A binder at this site has to cover exposed aromatic rings while accommodating the charged and polar groups beside them. Burying a ring is usually favorable, but burying a polar group costs it its water, and something must make up the loss. The target is a DUF427 domain-containing protein from Goekera deserti, possibly just one domain of it, and the binder is a nanobody that engages it through the CDR2 and CDR3 loops.

Target sequence: MTTARWNGTVIAESDDIVTVEGNAYFPRESVVGDVLRPSATTSHCPWKGEASYFSLEVDGKTNTDAVWTYDAPKDAAAEITGRLAFWKGVEVS

Starting nanobody: QVQLVESGGGLVQPGGSLRLSCAASGFTVRRYYTAWFRQAPGKEREGVSWLPGYRDYETYVDSVKDRFTISRHNANNTVYLQMNMLKPEDTAIYYCAARAPGPFQYDPEYFEYWGQGTQVTVSS

Here is the predicted structure of the unmutated complex.
């Protein structure tokens, strides 16, 4: 069981993790509660493709762009399609 | 705690070569994004080269492409910047930087750890 936690609050939890480049990719359905907020931010990885982002909102606090995902990755990264990964102070244990 | 120590800078003639080293402690270079930045006199700090964890998908700013090579040596926990065909425009303080695993992002604001820098001077 792998858990993502921000400011002491569990935001995702799953036994079904794919680890790529040291980042744990959670199933989208493993998010606990209504904590994701849309973001216009994108980034480009040469081998994974275009990432899109969500912000986290928990107990009235916002962590901007703390979540990224590859909704349509390049073939080499197909295994993480639609999964969520966390950074910017989100603890994964 | 986390430390980054750059070395290998110096004075070199145009067309020459230098190899910068960034020795890391407190984390493993295999797992972290590492990068080289530089700051020339009177200019803002700019990215030079970036290396994500686990993979050798290095990226370079256009002005150094095909002249500079970033590499990672996991056994000695060190990142290198091989600089060939050096030009006076490459004169700057070169900084090693690192951040924890995350998305593929280049901006210096995303890098948590910085070395003190090493001076590279290219002049006749």
């Amino acid at each position: 069981m792998t858990t993502a936690r921000w400011n002491g609050t569990v935001i995702a939890e799953s036994d079904d993790i794919v680890t790529v480049e040291g980042n744990a990719y959670f199933p989208r359905e493993s998010v606990v509660g209504d904590v994701l907020r849309p973001s216009a931010t994108t980034s480009h990885c040469p081998w994974k493709g275009e990432a899109s982002y969500f912000s986290l909102e928990v107990d009235g606090k916002t962590n901007t762009d703390a979540v990224w995902t590859y909704d349509a990755p390049k073939d080499a990264a197909a295994e993480i399609t639609g999964r969520l990964a966390f950074w910017k102070g989100v603890e994964v244990s | 705690q986390v430390q980054l120590v750059e070395s290998g800078g110096g004075l070199v003639q145009p067309g020459g070569s230098l190899r910068l080293s960034c020795a890391a402690s407190g984390f493993t270079v295999r797992r972290y994004y590492t990068a080289w930045f530089r700051q020339a006199p009177g200019k803002e700090r700019e990215g030079v080269s970036w290396l994500p964890g686990y993979r050798d998908y290095e990226t370079y700013v256009d002005s150094v492409k095909d002249r500079f090579t970033i590499s990672r040596h996991n056994a000695n926990n060190t990142v290198y910047l091989q600089m060939n065909m050096l030009k006076p425009e490459d004169t700057a303080i070169y900084y090693c930087a690192a951040r924890a695993p995350g998305p593929f992002q280049y901006d210096p604001e995303y890098f948590e750890y910085w070395g003190q820098g090493t001076q590279v001077t290219v002049s006749s």

Every structure and effect described here is predicted, and none rests on a binding measurement. Residues are numbered sequentially along each chain, not by an antibody scheme. Each mutant is made from the running best, initially the starting nanobody, and compared with it.

The first mutant changes proline 103 to tryptophan in CDR3 and is far less likely to bind, by the model. The proline rests against the target's Tyr53, Trp68 and Trp87, whereas the tryptophan mutant cannot be placed reliably. This aromatic cluster probably has room for a compact ring but not a bulky one.

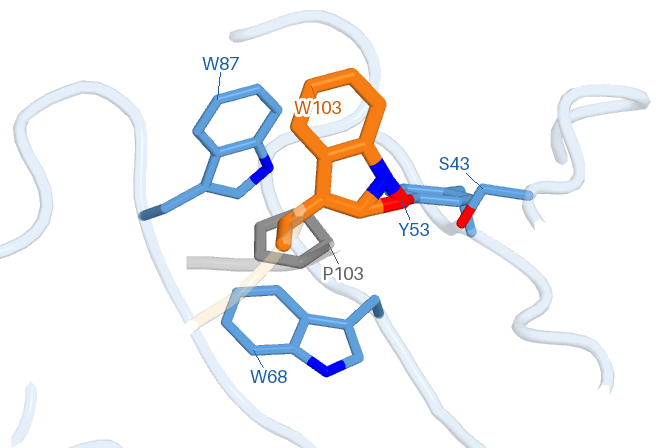
Proline 103 to tryptophan, with the old side chain in gray, the new in orange, and the target's Ser43, Tyr53, Trp68 and Trp87 in blue. Throughout, dashed lines are the polar contacts of just the one model drawn; the discussion ignores those that don't recur across predictions.

In CDR2, tyrosine 57 to phenylalanine leaves predicted binding about the same. Tyrosine lies against the target's Trp47, and phenylalanine keeps that contact while also reaching Pro46. The hydroxyl seems dispensable, but removing it brings no clear gain, so Tyr57 stays.

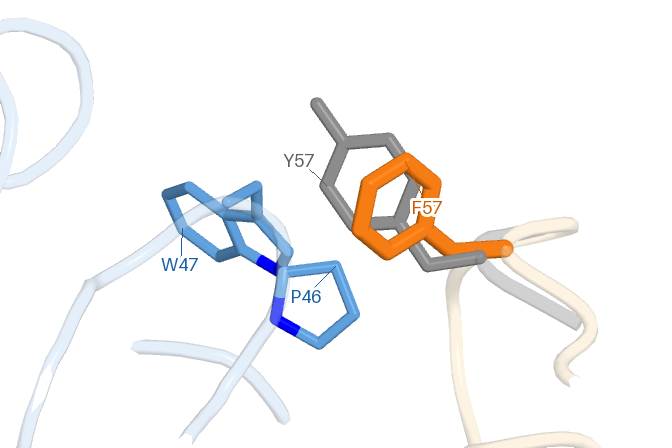
Tyrosine 57 to phenylalanine, beside the target's Pro46 and Trp47.

Changing proline 103 to arginine is strongly disfavored by the calculation. Where proline fits against the target's three aromatic rings, arginine yields no dependable binding geometry. Arginine can stack on aromatics, but a long, charged chain is apparently a poor substitute for a small ring that also restrains the backbone.

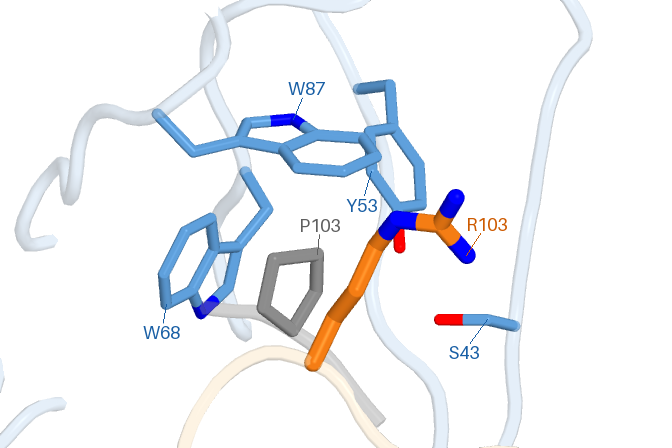
Proline 103 to arginine, with the target's Ser43, Tyr53, Trp68 and Trp87.

With tyrosine 54 to tryptophan in CDR2, the nanobody is about as likely to bind as before, by the model. Either ring lies against the target's Glu21 and Gly22. The larger one finds no new partner, and Tyr54 is retained.

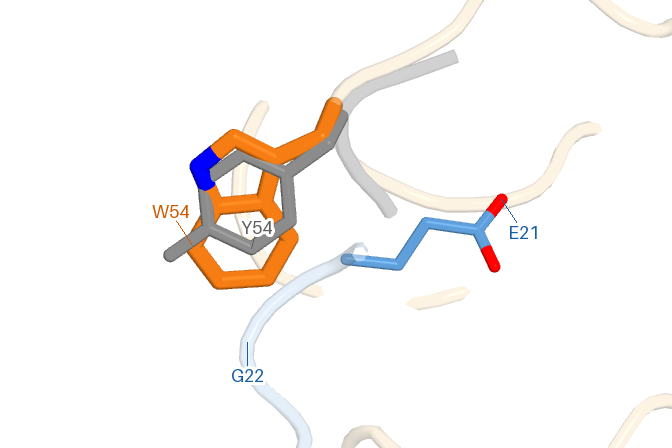
Tyrosine 54 to tryptophan, next to the target's Glu21 and Gly22.

The CDR3 mutant phenylalanine 104 to glutamate is predicted to bind more tightly. Phenylalanine touches the target's Cys45 and Pro46, while glutamate lies along His44 and Cys45, and the binder's Arg99 and Gln105 both gain contact with target Trp87. The new carboxylate is close to the target's Glu21, which should repel it, so the rearranged packing may outweigh that cost. This mutant becomes the running best.

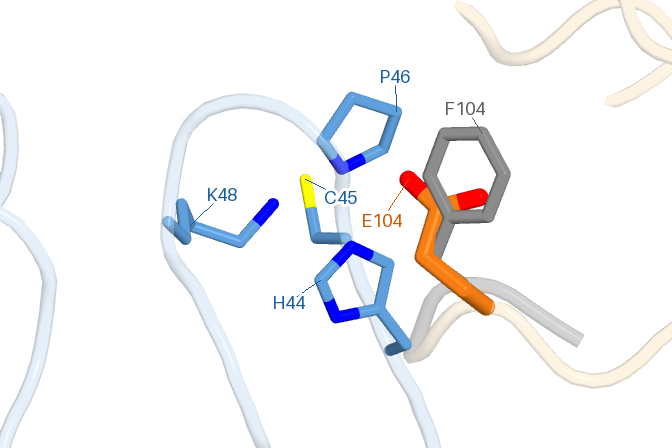
Phenylalanine 104 to glutamate, with the target's His44, Cys45, Pro46 and Lys48.

Mutating tyrosine 54 to glycine weakens predicted binding. The ring's contacts with target Glu21 and Gly22 disappear, and the binder's Arg99 loses its contact with target Trp87. Since tryptophan is tolerated here, the position seems to need a substantial side chain more than one particular ring.

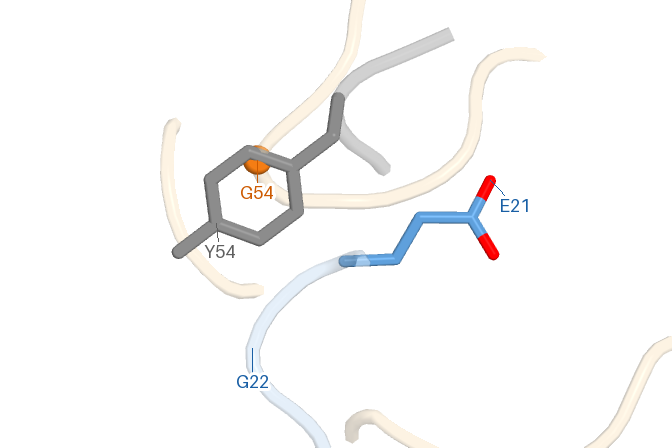
Tyrosine 54 to glycine, beside the target's Glu21 and Gly22.

Glycine 102 to phenylalanine, in CDR3, makes binding much less likely, by the model. The glycine backbone forms a hydrogen bond with the target's Asn23, but with phenylalanine the complex is too uncertain to read. The loop plausibly passes too close to the target to admit a ring.

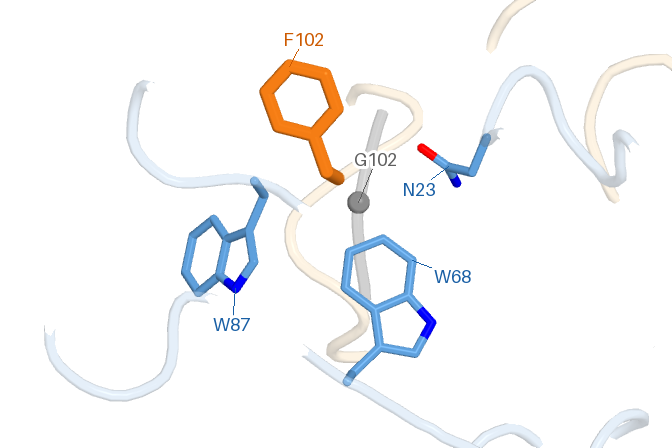
Glycine 102 to phenylalanine, with the target's Asn23, Trp68 and Trp87.

At the same position, glycine 102 to glutamine is also heavily disfavored by the calculation. Although glutamine could in principle hydrogen-bond to target Asn23, no trustworthy arrangement emerges. That polar and nonpolar replacements both fail suggests a need for glycine's small size or its unusual backbone freedom.

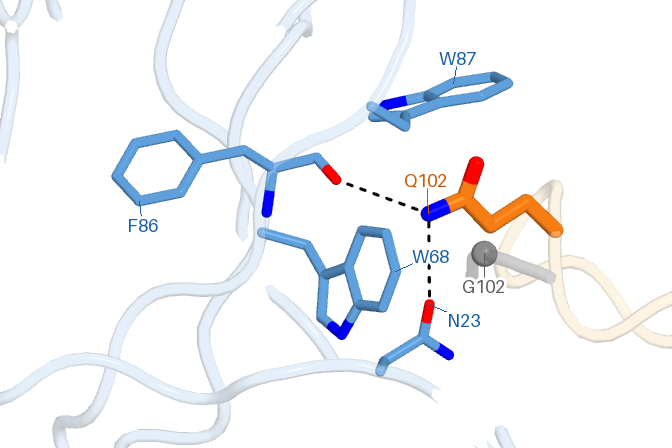
Glycine 102 to glutamine, with the target's Asn23, Trp68, Phe86 and Trp87.

One residue earlier, proline 101 to methionine is favored by the calculation. Proline only grazes the target's Glu21, Gly22 and Asn23, whereas methionine settles against Glu21, perhaps along the nonpolar part of its side chain. Elsewhere, binder Tyr54 leaves target Gly22, binder Arg55 leaves target Glu21, and the hydrogen bond from binder Gly102 to target Asn23 is lost. Better local packing or a freer backbone may compensate, and Met101 joins Glu104 in the running best.

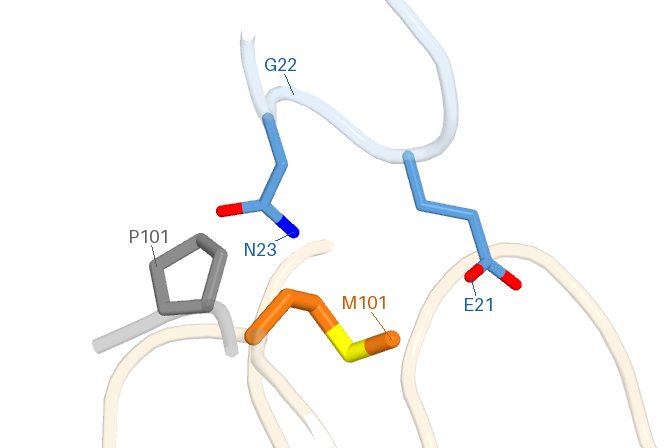
Proline 101 to methionine, near the target's Glu21, Gly22 and Asn23.

The next mutant combines tyrosine 54 to aspartate, tyrosine 57 to leucine and glutamate 104 to tryptophan, and is predicted to bind far more weakly. In the running best, Tyr54 touches target Glu21, and Tyr57 covers target Cys45, Pro46 and Trp47. Glu104 meets the target's His44 and Cys45 and hydrogen-bonds to its Tyr70. The mutant has no reliable placement. An aspartate near Glu21 could be repelled, but the three mutations cannot be judged separately.

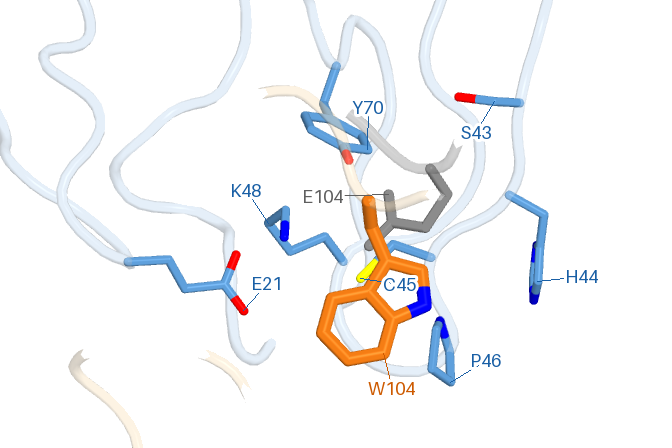
Glutamate 104 to tryptophan, with target residues including Glu21, His44, Cys45 and Tyr70.

Together, arginine 99 to leucine, glycine 102 to serine and proline 103 to arginine leave the nanobody far less likely to bind, by the model. The original residues all border the target's aromatic cluster, with Arg99 on Trp87 and Gly102 just brushing Asn23 and Trp68. No convincing complex remains. Arginine at 103 is strongly disfavored alone in an earlier background, so this says little about the other two mutations.

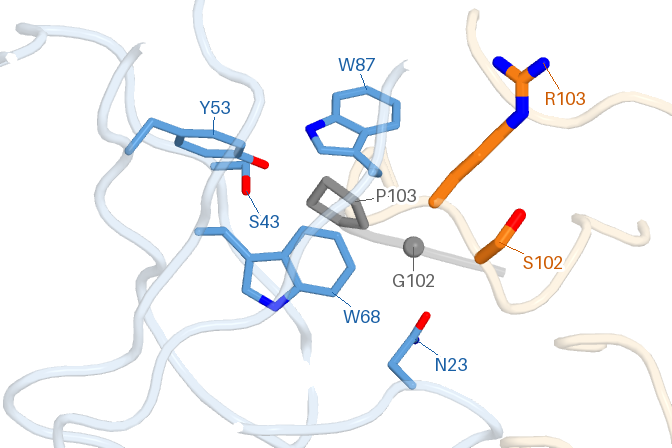
Proline 103 to arginine and glycine 102 to serine, with the target's Asn23, Tyr53, Trp68 and Trp87.

Glutamate 104 to leucine gives much weaker predicted binding. Leucine keeps the contact with target Cys45 but loses His44 and the hydrogen bond to Tyr70, and the binder's Gln105 stops packing against target Tyr53 and Trp87. Glutamate has now outperformed both phenylalanine and leucine, which suggests that this spot suits a polar, acidic group better than a hydrocarbon.

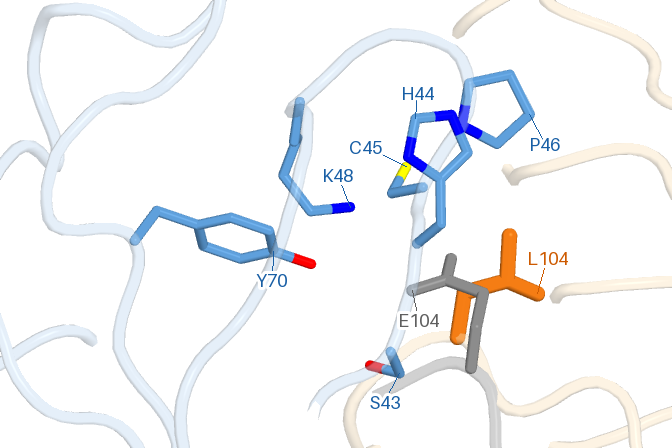
Glutamate 104 to leucine, with target residues including His44, Cys45, Lys48 and Tyr70.

A mutant carrying glycine 53 to alanine, proline 103 to threonine and tyrosine 110 to asparagine is strongly disfavored by the calculation. Beforehand, Gly53 in CDR2 skims target Glu21, Pro103 occupies the aromatic cluster, and Tyr110 in CDR3 rests on target Trp87 and Lys88. Afterward, the nanobody's position is unresolved. Losing the proline is a plausible cause, though any of the three could contribute.

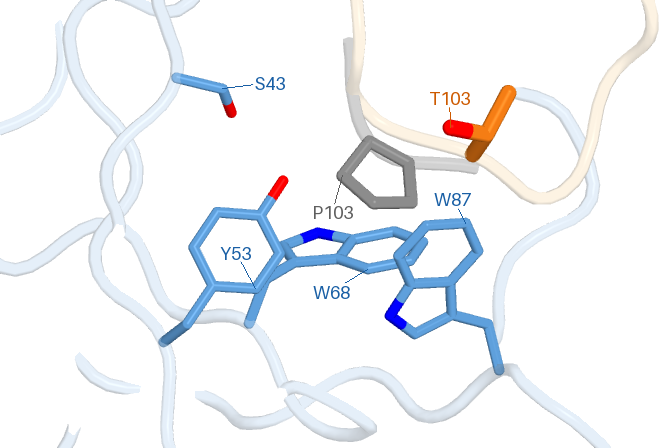
Proline 103 to threonine, with the target's Ser43, Tyr53, Trp68 and Trp87.

Within CDR3, alanine 100 to proline, tyrosine 106 to lysine and tyrosine 110 to phenylalanine jointly make binding more likely, by the model. Positions 100 and 106 have no persistent target contact before or after. Phe110 keeps target Trp87 but gives up Lys88, and the binder's Glu104 loses its hydrogen bond to target Tyr70. These contacts do not explain the gain. Proline might stiffen the loop, but no mutation is isolated, and all three pass into the running best.

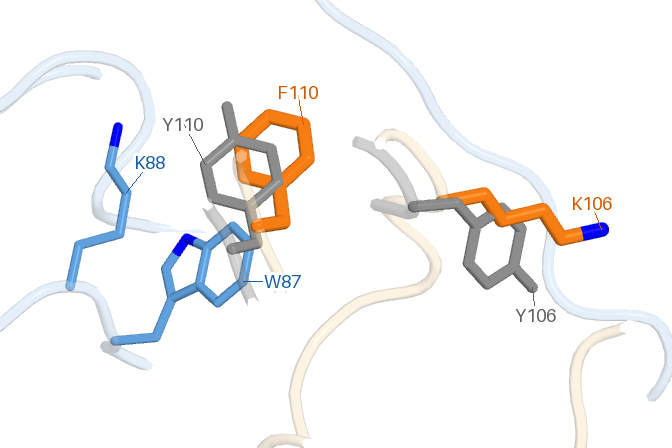
Tyrosine 110 to phenylalanine and tyrosine 106 to lysine, with the target's Trp87 and Lys88.

The mutant arginine 99 to isoleucine is predicted to bind much more weakly. Arginine lies against target Trp87, while the shorter, branched isoleucine makes no lasting contact, and the binder's Gln105 no longer packs against target Tyr53. Arginine's reach and its positive charge, which can attract an aromatic face, may both matter.

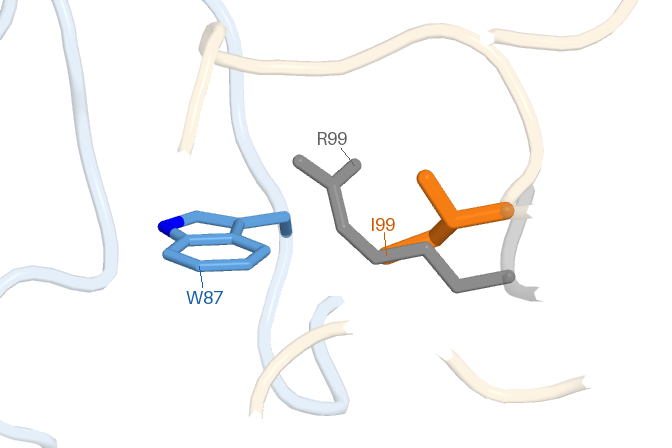
Arginine 99 to isoleucine, beside the target's Trp87.

Combining proline 52 to arginine, methionine 101 to asparagine and glutamine 105 to isoleucine is sharply disfavored by the calculation. Position 52 in CDR2, previously without a steady partner, forms a salt bridge with target Glu21 but brings its positive charge near target Lys48. Asn101 trades packing on Glu21 for a hydrogen bond to its backbone. Ile105 still touches target Tyr53 and Trp87 but lacks glutamine's hydrogen bond to Tyr53. The binder's Tyr54 and Phe110 also gain contact with target Gly22 and Lys88, respectively. Whichever mutation is responsible, new contacts do not guarantee a better prediction.

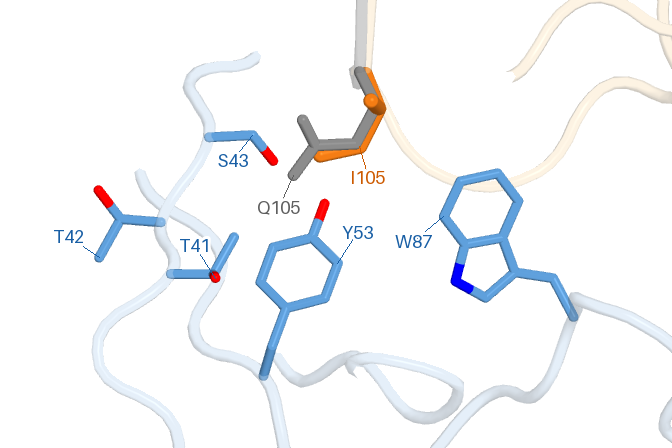
Glutamine 105 to isoleucine, with the target's Thr41, Thr42, Ser43, Tyr53 and Trp87.

With arginine 99 to tyrosine, binding is far less likely, by the model. Tyrosine preserves the contact with target Trp87, although the binder's Glu104 loses target His44. Taken with the isoleucine result, this implies that touching Trp87 is not enough, and that arginine's charge or shape may help organize the loop.

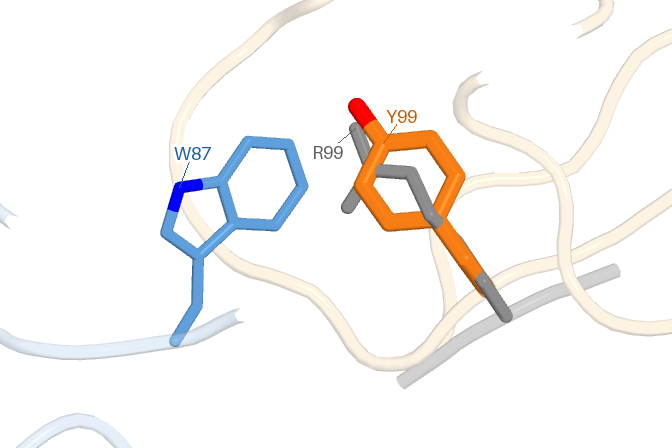
Arginine 99 to tyrosine, beside the target's Trp87.

On its own, methionine 101 to asparagine weakens predicted binding. Packing on target Glu21 again gives way to a hydrogen bond with its backbone. The binder's Arg55 gains packing and a salt bridge with Glu21, and its Tyr54 regains target Gly22, while its Tyr57 loses target Cys45. The new polar interactions must compete with water and may not repay the lost packing, so Met101 stays.

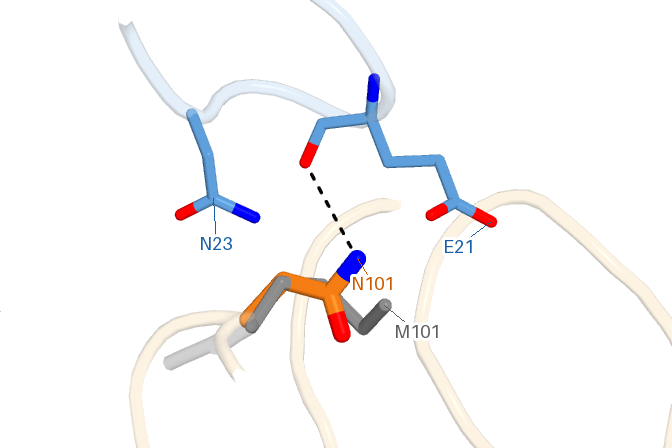
Methionine 101 to asparagine, near the target's Glu21 and Asn23.

Changing the binder's glycine 53 to serine is strongly disfavored by the calculation. Both residues make only glancing contact with target Glu21. The binder's Tyr54 and Met101 gain target Gly22, and its Gly102 recovers the hydrogen bond to target Asn23, but its Tyr57 loses target Cys45. The contacts do not account for so large an effect, which may reflect a CDR2 backbone shape that needs glycine.

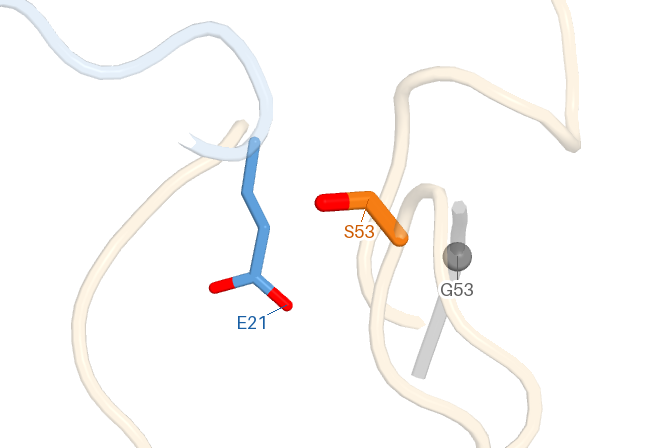
Glycine 53 to serine, next to the target's Glu21.

The overall best design therefore carries alanine 100 to proline, proline 101 to methionine, phenylalanine 104 to glutamate, tyrosine 106 to lysine and tyrosine 110 to phenylalanine. By the model, it is far more likely to bind than the starting nanobody, and its interface is predicted with confidence.

Final sequence: QVQLVESGGGLVQPGGSLRLSCAASGFTVRRYYTAWFRQAPGKEREGVSWLPGYRDYETYVDSVKDRFTISRHNANNTVYLQMNMLKPEDTAIYYCAARPMGPEQKDPEFFEYWGQGTQVTVSS

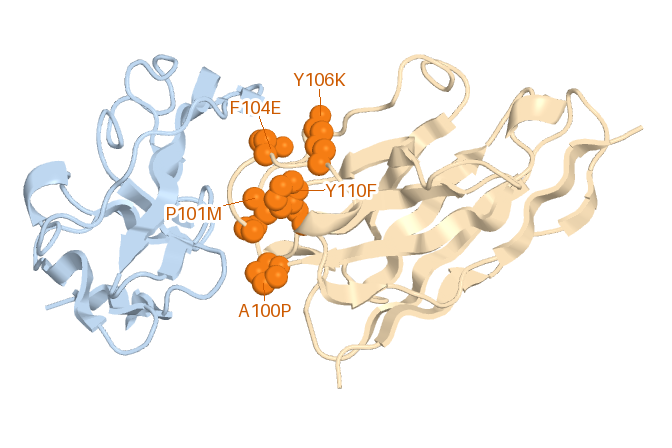
The whole final complex, with the target in pale blue, the binder in pale orange, and side chains that differ from the start as orange spheres.

The predictions favor a binder whose CDR3 fits closely around the target's Tyr53, Trp68 and Trp87. That means a compact proline at 103, glycine at 102 and arginine at 99. The binder's Gln105 adds packing and a hydrogen bond to target Tyr53, and an aromatic ring at 110 covers target Trp87, although neither position is tested alone. Against the target's His44 and Cys45, glutamate at 104 is preferred to phenylalanine or leucine, and against its Glu21, methionine at 101 is preferred to proline or asparagine. In CDR2, the favored pattern is glycine at 53 with aromatic rings at 54 and 57, facing target Glu21 and the stretch from Cys45 to Trp47, with some latitude in the choice of ring.

The calculations argue against adding bulk at binder positions 53, 102 and 103, stripping the side chain from 54, putting a hydrophobic residue at 99 or 104, and giving up packing at 101 for a hydrogen bond.